# An antibody Fv against an HPr family phosphocarrier protein

A phenylalanine on a helix, with an arginine in the loop just before it, marks this site on an HPr family phosphocarrier protein from Eubacteriales. The binder is an antibody Fv. All structures and binding effects here are computational predictions, with no experimental measurement behind them.

Target: MKEFSYVVTQAEGLHVRPAGILAKQAAKYQSDIWLLFNEKKVSARRLFAIMGLGVKCGASVTVQIEGPDEEQACQDILELFQNQL

Starting Fv: VH: EVQLQESGPSLVKPSQTLSLTCSVTGDSVTSSIWSWIRKFPGNKLEYMGYIYPGGGTYYHPSLKSRISITRDTSKNQHYLQLSSVTTEDTATYYCANTVRMYWGEGTLVTVSA VL: DIVLTQSPATLSVTPGDSVSLSCRASQSVSDDLHWYQQKSHESPRLLIKYADELSSGIPSRFSGSGSGTDFTLSINSVETEDFGMYFCQQQFGSTITFGGGTKLEIK

Structure prediction before any mutation:
Amino acid sequence: MKEFSYVVTQAEGLHVRPAGILAKQAAKYQSDIWLLFNEKKVSARRLFAIMGLGVKCGASVTVQIEGPDEEQACQDILELFQNQL
Amino acid sequence: EVQLQESGPSLVKPSQTLSLTCSVTGDSVTSSIWSWIRKFPGNKLEYMGYIYPGGGTYYHPSLKSRISITRDTSKNQHYLQLSSVTTEDTATYYCANTVRMYWGEGTLVTVSA
Amino acid sequence: DIVLTQSPATLSVTPGDSVSLSCRASQSVSDDLHWYQQKSHESPRLLIKYADELSSGIPSRFSGSGSGTDFTLSINSVETEDFGMYFCQQQFGSTITFGGGTKLEIK
């Protein structure tokens, strides 16, 4: 299991466009990818579940990744957050 | 425990603006994603758009020039306005919670001269 | 837009029959595919969320399967209250879409 936390820098938070980018990327991996925020845990593959967390700019979200491709998924998802989220 | 109730006119004339209200009870209009959906004669369903917790909106591209979704947090309501209506806008209109996937009762709006 | 194609358009059955309804997406929606039932003069009722998760309060004779582009709603031993319209819906894309529906009617 891999885990990291990230402070969202997008002005509108994990809104439609950033959340959609994340959901499409997350769907490429066999590993489970979870977002944790304010004691809620949702799949990063589910666009409206991501947006429903209400993550705003400056808020910290935790990502947990577990499965057969967790190393590659963690690397790619972290890079996605850094470059586009 | 959560209830969604649509209200507004049942008859609208062509070229007018259709205005509907969704009253939310048992949940907060600022705590989730709230949407409008319509069902045409012939059972075709169309998601029209939605409003986020932060107040931003997303509209179906085919409606983008005519649609407005707004809210009033003090009344715990959100609203649909659809301008320049034609008879093709005749439908049953529903408000819904997109995250939890539950719907209001729906209200039939007929556009007729 | 992601197009959802449902088949058959109409399915005529006798109570007690088991049936399957198909929903095919024009591109992958992962598991973000949901099934609703709508009876005459009622709001849509969520049956299955995320392809195979039975919604709260829905009888276990309903089940869902599939991933990506091909999805199935199954009803084991249809009961008289099951007649009505069935819609699939995806929300993997930012533009949410529905299938055209399958009418389940008494033979």

Numbering runs sequentially along each chain rather than following an antibody scheme. Binder residues are labelled heavy-chain or light-chain, and all others belong to the target. Each variant is built on and compared with the baseline, the best design so far.

## 1. Heavy-chain position 56

The substitution is G to L at heavy-chain position 56, in CDR-H2, where glycine only grazes H15. According to the structural model, binding is about the same, so the baseline stays.

Leucine packs on H15. Heavy-chain Y50 takes over the V16 contact from heavy-chain Y52, which gains a hydrogen bond to the L14 backbone. The contacts seem to be rearranged without net benefit.

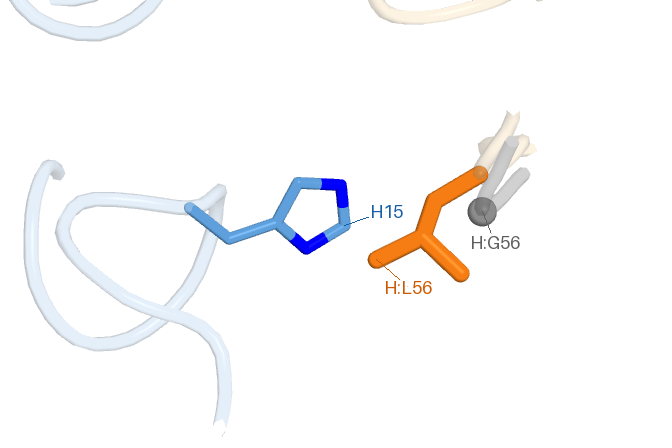
Heavy-chain G to L at position 56 beside H15, with the old side chain gray, the new one orange and target residues blue. Throughout, dashed lines are the polar contacts of just the one model drawn; the discussion ignores those that don't recur across predictions.

## 2. Light-chain position 31

This variant makes D to N at light-chain position 31, in CDR-L1, where aspartate forms a salt bridge with R46. With asparagine, the binder is predicted to bind far less tightly, and the variant is dropped.

No reliable bound structure emerges. Asparagine keeps the size of aspartate but lacks its charge, so the attraction to R46 is probably what matters.

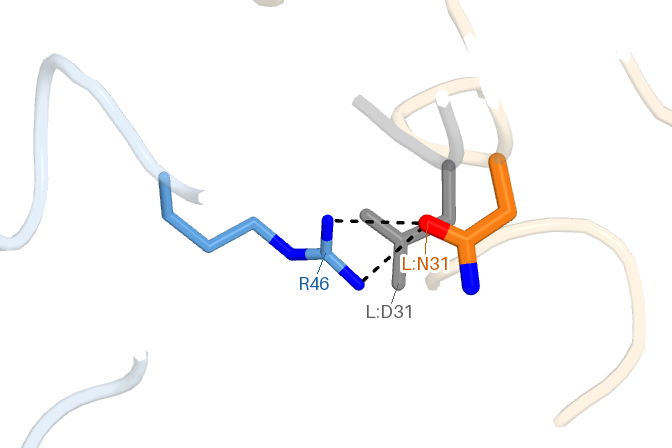
Light-chain D to N at position 31, with R46.

## 3. Heavy-chain position 53 and light-chain position 31

P to F at heavy-chain position 53 is paired with D to E at light-chain position 31. The proline, in CDR-H2, has no lasting target contact, while the aspartate pairs with R46. Predicted affinity is higher, and this variant becomes the baseline.

Phenylalanine packs on G54 and glutamate preserves the salt bridge, though heavy-chain Y52 leaves V16. The ring may cover extra loop surface, or the longer acid may reach R46 more easily. Their contributions cannot be separated.

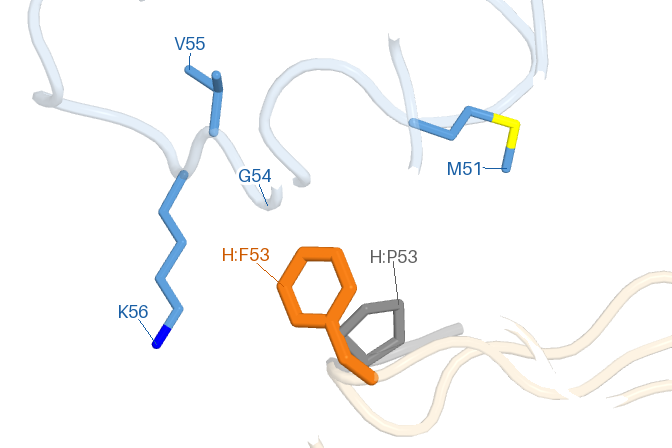
Heavy-chain P to F at position 53, with M51, G54, V55 and K56.

## 4. Light-chain position 91

Q to L at light-chain position 91 replaces a CDR-L3 glutamine that packs on F48. When modelled, it appears to impair binding and is not kept.

Leucine still meets F48, and heavy-chain Y52 gains a hydrogen bond to the L14 backbone, but light-chain F92 loses A23 and A27. Glutamine may help position its aromatic neighbour.

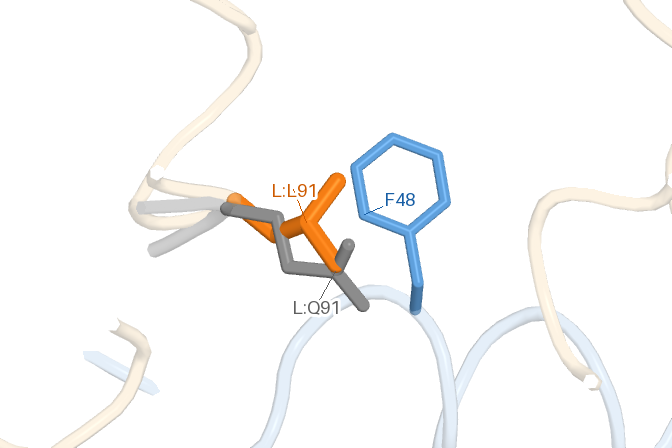
Light-chain Q to L at position 91, with F48.

## 5. Position 50 of both chains

The substitutions are Y to H at heavy-chain position 50 and Y to S at light-chain position 50. The first tyrosine lies against F48 and M51, the second against R46. The prediction is greatly weakened binding, and the baseline stands.

The model cannot place this binder with confidence. Both replacements are smaller and probably give up packing surface, though either could be responsible.

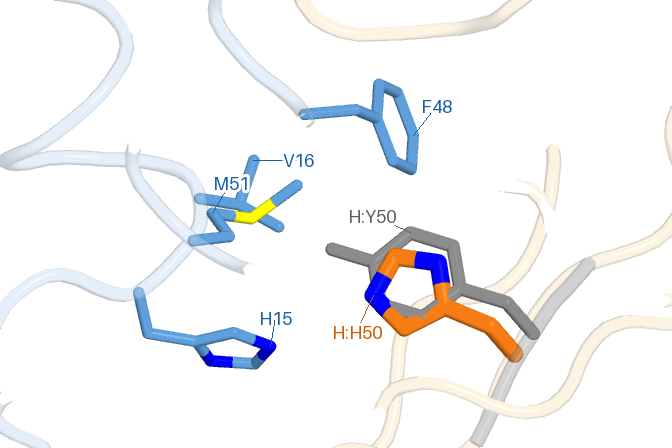
Heavy-chain Y to H at position 50, with H15, V16, F48 and M51.

## 6. Heavy-chain position 52 and light-chain position 96

Y to D at heavy-chain position 52 accompanies I to F at light-chain position 96. The tyrosine packs on H15, and the CDR-L3 isoleucine on F48. According to the model, binding decreases sharply, so neither is retained.

The bound arrangement is uncertain. Aspartate offers charge in place of a broad ring, and phenylalanine may crowd F48.

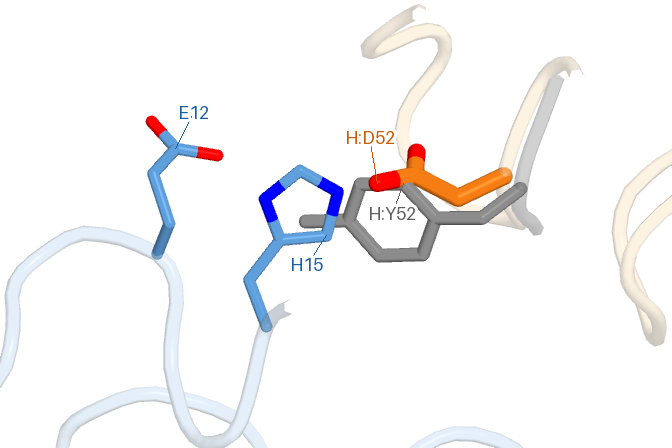
Heavy-chain Y to D at position 52, overlaid on the baseline pose, with E12 and H15.

## 7. Light-chain positions 30 and 50

The light chain receives S to R at position 30 and Y to F at position 50. The serine brushes A27 and R45, and the tyrosine rests on R46. With these substitutions, predicted binding is much looser, and the baseline is unchanged.

No dependable pose is found. A new arginine could be repelled by R45 and R46, or the lost hydroxyl could matter.

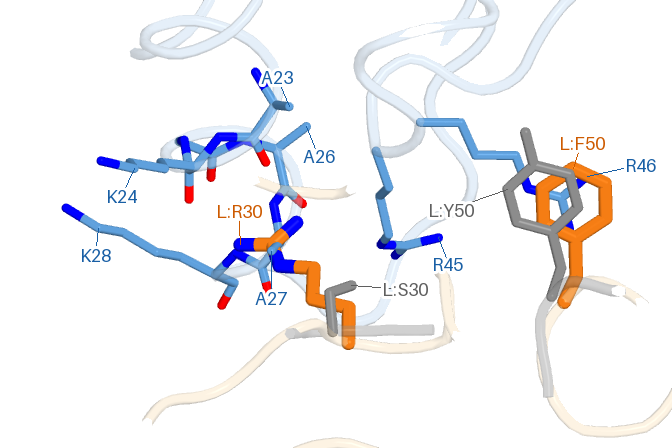
Light-chain S to R at position 30 and Y to F at position 50, overlaid on the baseline pose, with A27, K28, R45 and R46 among the residues drawn.

## 8. Heavy-chain position 99

V to Y at heavy-chain position 99 enlarges a CDR-H3 residue that lightly touches F48 and G52. Computed affinity is lower, and valine stays.

Tyrosine packs on F48, A49 and G52, so the contacts do not explain the loss.

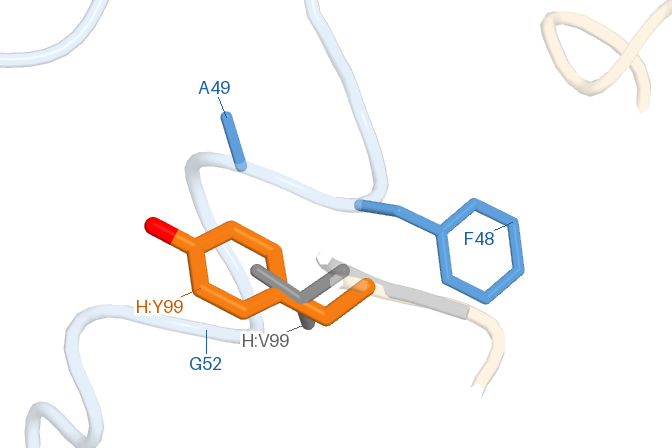
Heavy-chain V to Y at position 99, with F48, A49 and G52.

## 9. Heavy-chain position 33 and light-chain position 32

This variant combines I to F at heavy-chain position 33 with D to K at light-chain position 32. The CDR-H1 isoleucine packs on F48 and M51, while the aspartate skims R45, R46 and L47. The modelled pair severely impairs binding and is discarded.

No convincing complex results. The ring may be too bulky, and lysine brings positive charge toward the target's arginines.

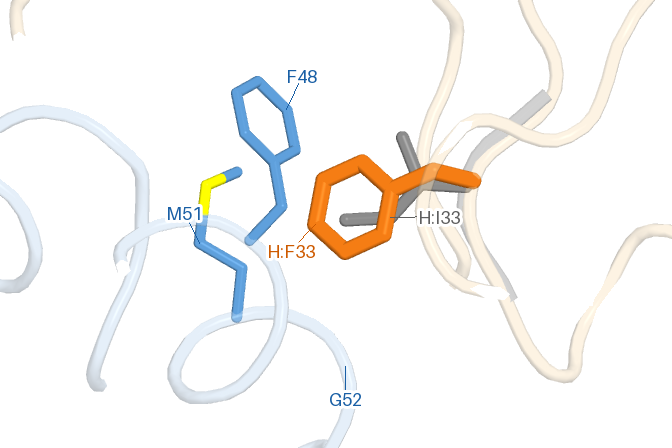
Heavy-chain I to F at position 33, overlaid on the baseline pose, with F48, M51 and G52.

## 10. Light-chain positions 93 and 94

The light-chain substitutions are G to D at position 93 and S to A at position 94, both in CDR-L3. Glycine grazes L47 and F48, and serine grazes V16 and L47. Binding is predicted to improve, and both enter the baseline.

The light contacts persist, aspartate now also approaches K24, and heavy-chain Y50 loses M51. An acid near lysine and a methyl group near nonpolar residues are both plausible benefits, but neither is tested alone.

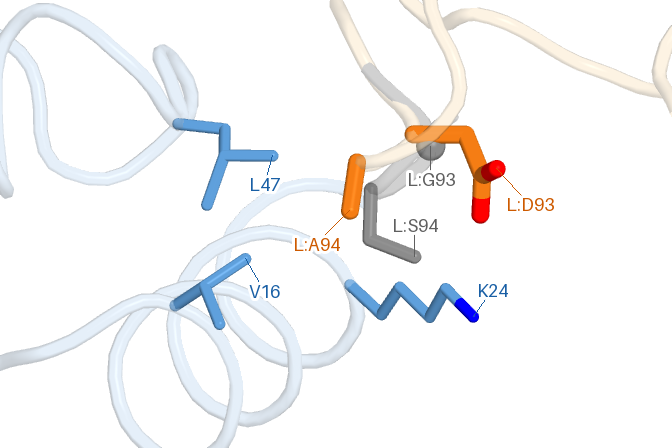
Light-chain G to D at position 93 and S to A at position 94, with V16, K24 and L47.

## 11. Heavy-chain position 52 and light-chain position 92

Y to L at heavy-chain position 52 comes with F to P at light-chain position 92. In this baseline the tyrosine packs on M51, and the phenylalanine on A23, K24 and A27. The structural model shows a large decrease in binding, and the pair is set aside.

Leucine meets H15 instead, proline merely brushes L47, and heavy-chain I33 loses F48. Uncovering the helix around K24 is a likely cost, though both substitutions may contribute.

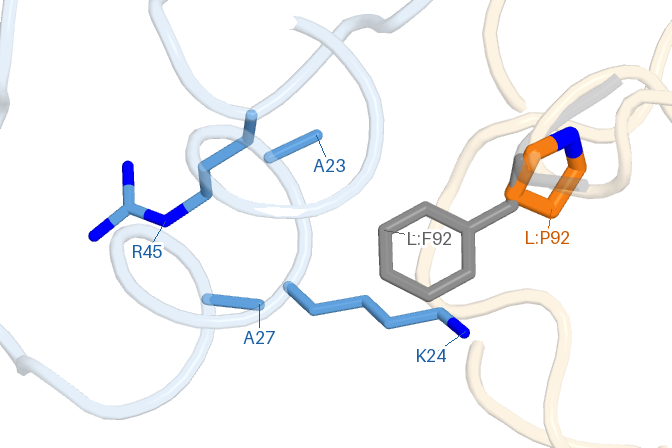
Light-chain F to P at position 92, with A23, K24, A27 and R45.

## 12. Light-chain positions 91 and 94

The light chain takes Q to M at position 91, which packs on F48, and A to G at position 94, which skims V16 and L47. With both, the binder is expected to bind less tightly, and the baseline holds.

Methionine keeps the F48 contact and glycine grazes V16, L47 and F48, but light-chain F92 loses A23. This echoes variant 4, although glycine could also loosen the loop.

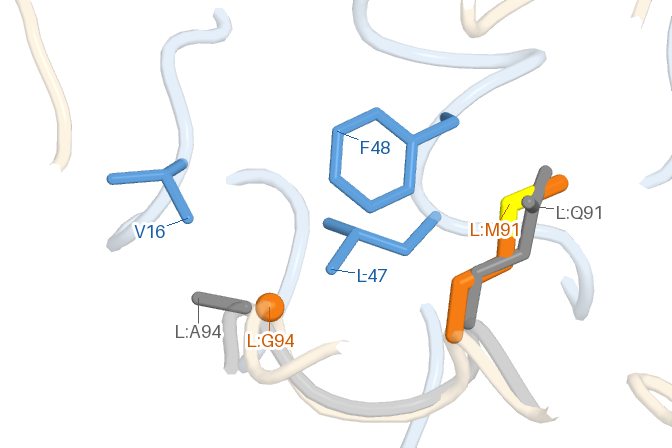
Light-chain Q to M at position 91 and A to G at position 94, with V16, L47 and F48.

## 13. Heavy-chain position 33

I to V at heavy-chain position 33 shortens a side chain that packs on F48 and M51. Predicted affinity is higher, making this the new baseline.

Valine keeps both contacts, and heavy-chain F53 gains packing on L14, H15 and M51. Removing one methyl group probably lets CDR-H2 settle closer to the target.

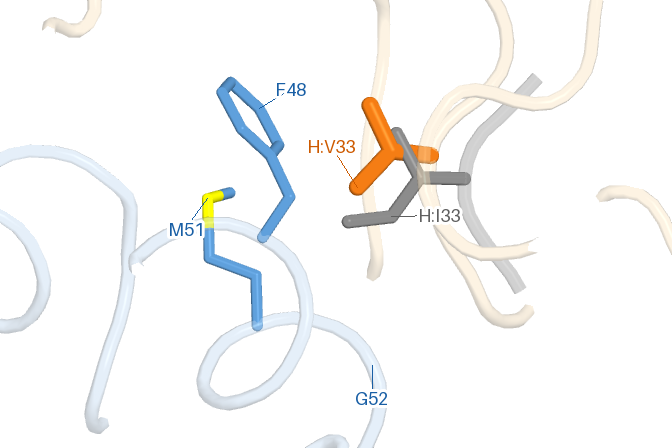
Heavy-chain I to V at position 33, with F48, M51 and G52.

## 14. Heavy-chain position 33 and light-chain position 92

V to L at heavy-chain position 33 joins F to V at light-chain position 92. The old valine contacts F48 and M51, and the phenylalanine covers A23, K24 and A27. In the model, binding is heavily impaired, so neither is adopted.

Leucine keeps F48 and M51, but the new valine only grazes L47. Heavy-chain Y50 and Y52 lose V16, and heavy-chain F53 loses L14. Heavy-chain Y50 gains M51 and a hydrogen bond to H15, and heavy-chain Y52 bonds to the L14 backbone, but these gains apparently cannot offset the lost packing.

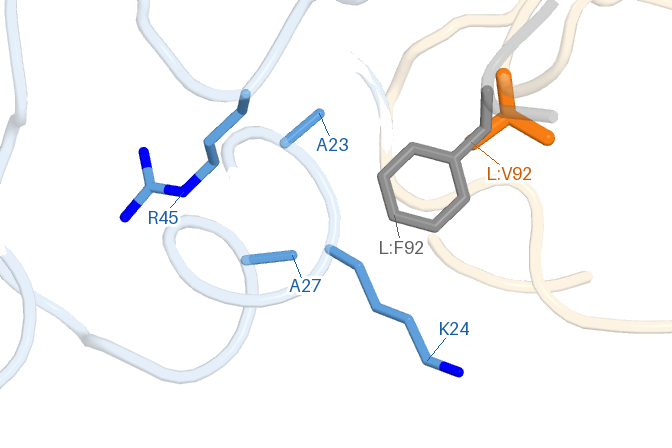
Light-chain F to V at position 92, with A23, K24, A27 and R45.

## 15. Heavy-chain position 52 and light-chain position 96

Y to F at heavy-chain position 52 is combined with I to F at light-chain position 96. The tyrosine packs on H15, V16 and M51, and the isoleucine on F48. Predicted binding is much weaker, and the baseline remains.

The pose is unresolved. The light-chain phenylalanine, shared with variant 6, makes crowding at F48 a suspect, but the missing hydroxyl may also count.

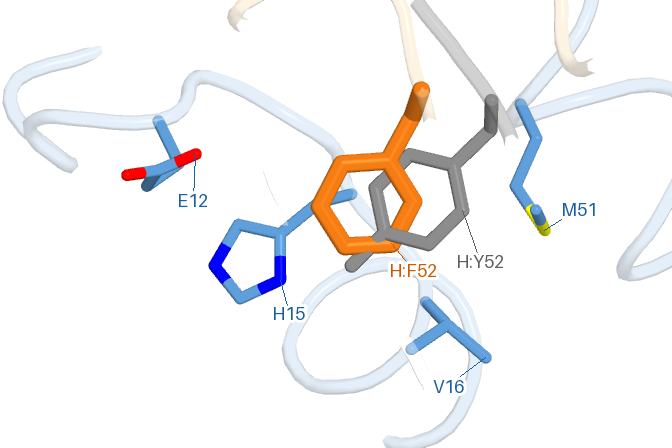
Heavy-chain Y to F at position 52, with E12, H15, V16 and M51.

## 16. Heavy-chain positions 33 and 53

The heavy chain receives V to L at position 33 and F to H at position 53. Valine packs on F48 and M51, while phenylalanine spans L14, H15, M51, G54 and K56. According to the model, binding falls steeply, and the variant is dropped.

Leucine holds its contacts, but histidine retains only G54. Heavy-chain Y50 and Y52 lose V16, although heavy-chain Y50 gains M51 and heavy-chain V99 gains F48. Leucine may push CDR-H2 outward, and the more polar ring may pack less well.

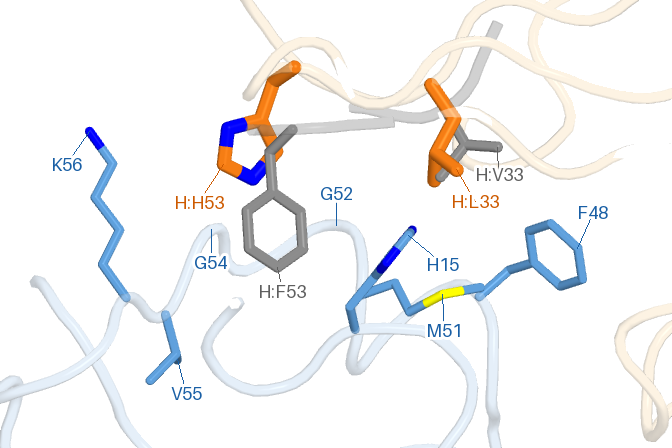
Heavy-chain F to H at position 53 and V to L at position 33, with H15, F48, M51, G54 and K56 among the residues drawn.

## 17. Heavy-chain position 33 and light-chain position 31

V to S at heavy-chain position 33 is paired with E to P at light-chain position 31. Valine lies on F48 and M51, and glutamate bridges to R46. With this pair, modelled binding is far looser, so the baseline is kept.

No trustworthy structure is obtained. Losing the acid may suffice, as in variant 2, and serine also gives up nonpolar surface.

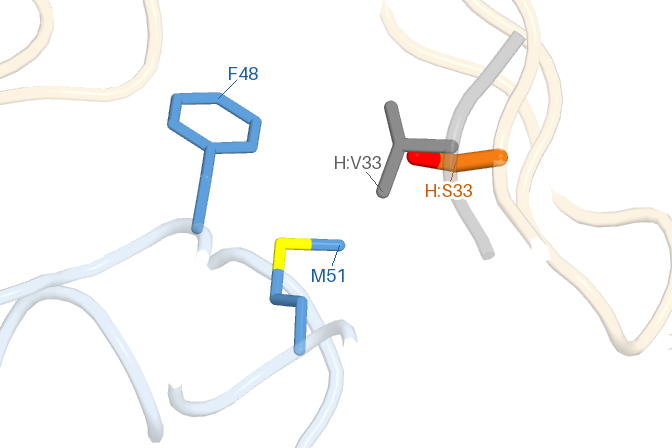
Heavy-chain V to S at position 33, overlaid on the baseline pose, with F48 and M51.

## 18. Heavy-chain position 33 and light-chain position 32

V to I at heavy-chain position 33 accompanies D to E at light-chain position 32. Valine packs on F48 and M51, and aspartate brushes R45, R46 and L47. Computed affinity is much lower, and neither is carried forward.

Isoleucine keeps its contacts and glutamate packs on R46. In the heavy chain, however, Y50 loses target V16, Y52 loses target M51 and F53 loses target L14. Reversing variant 13 probably explains part of the loss, and the longer acid may add to it.

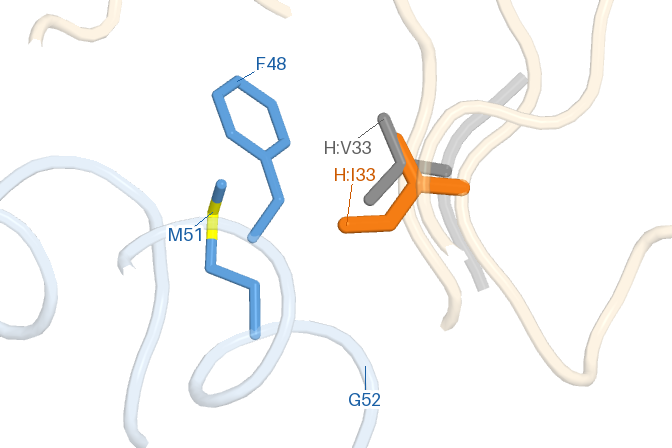
Heavy-chain V to I at position 33, with F48, M51 and G52.

## What the target favors

The best design is variant 13, predicted to bind far better than the start through a confidently modelled interface. It carries heavy-chain V33 and F53 and light-chain E31, D93 and A94.

Final Fv: VH: EVQLQESGPSLVKPSQTLSLTCSVTGDSVTSSVWSWIRKFPGNKLEYMGYIYFGGGTYYHPSLKSRISITRDTSKNQHYLQLSSVTTEDTATYYCANTVRMYWGEGTLVTVSA VL: DIVLTQSPATLSVTPGDSVSLSCRASQSVSEDLHWYQQKSHESPRLLIKYADELSSGIPSRFSGSGSGTDFTLSINSVETEDFGMYFCQQQFDATITFGGGTKLEIK

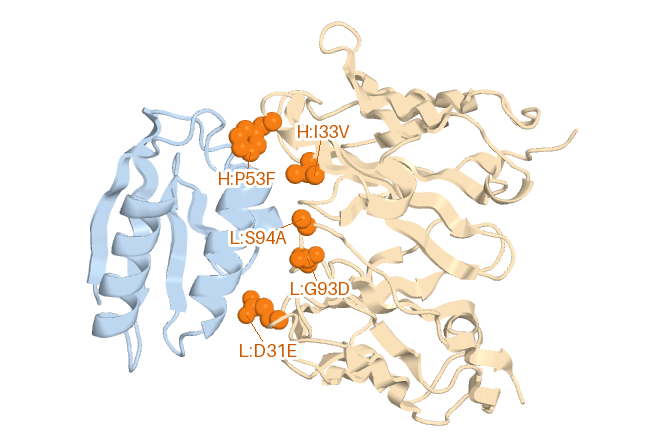
The final complex, with the target pale blue, the binder pale orange and side chains that differ from the start as orange spheres.

The predictions favor a close fit around F48, supplied by heavy-chain V33, Y50 and T98 and light-chain Q91 and I96. Heavy-chain position 33 does best with compact, nonpolar valine, and light-chain position 91 prefers glutamine to leucine.

Aromatic rings cover the flanks. Heavy-chain Y52 and F53 lie over H15, M51 and the adjoining surface, light-chain F92 over A23, K24 and A27, and light-chain Y50 over R46. Acids meet the basic residues: light-chain E31 and E53 form salt bridges with R46, and light-chain D93 forms one with K24 in the final model. The clearest evidence is for keeping a negative charge at light-chain position 31.

The predictions disfavor neutralizing that acid or adding bulk beside F48, as with tyrosine at heavy-chain position 99. On the less certain evidence of paired substitutions, they also disfavor replacing the flanking rings or placing positive charge near R45 and R46.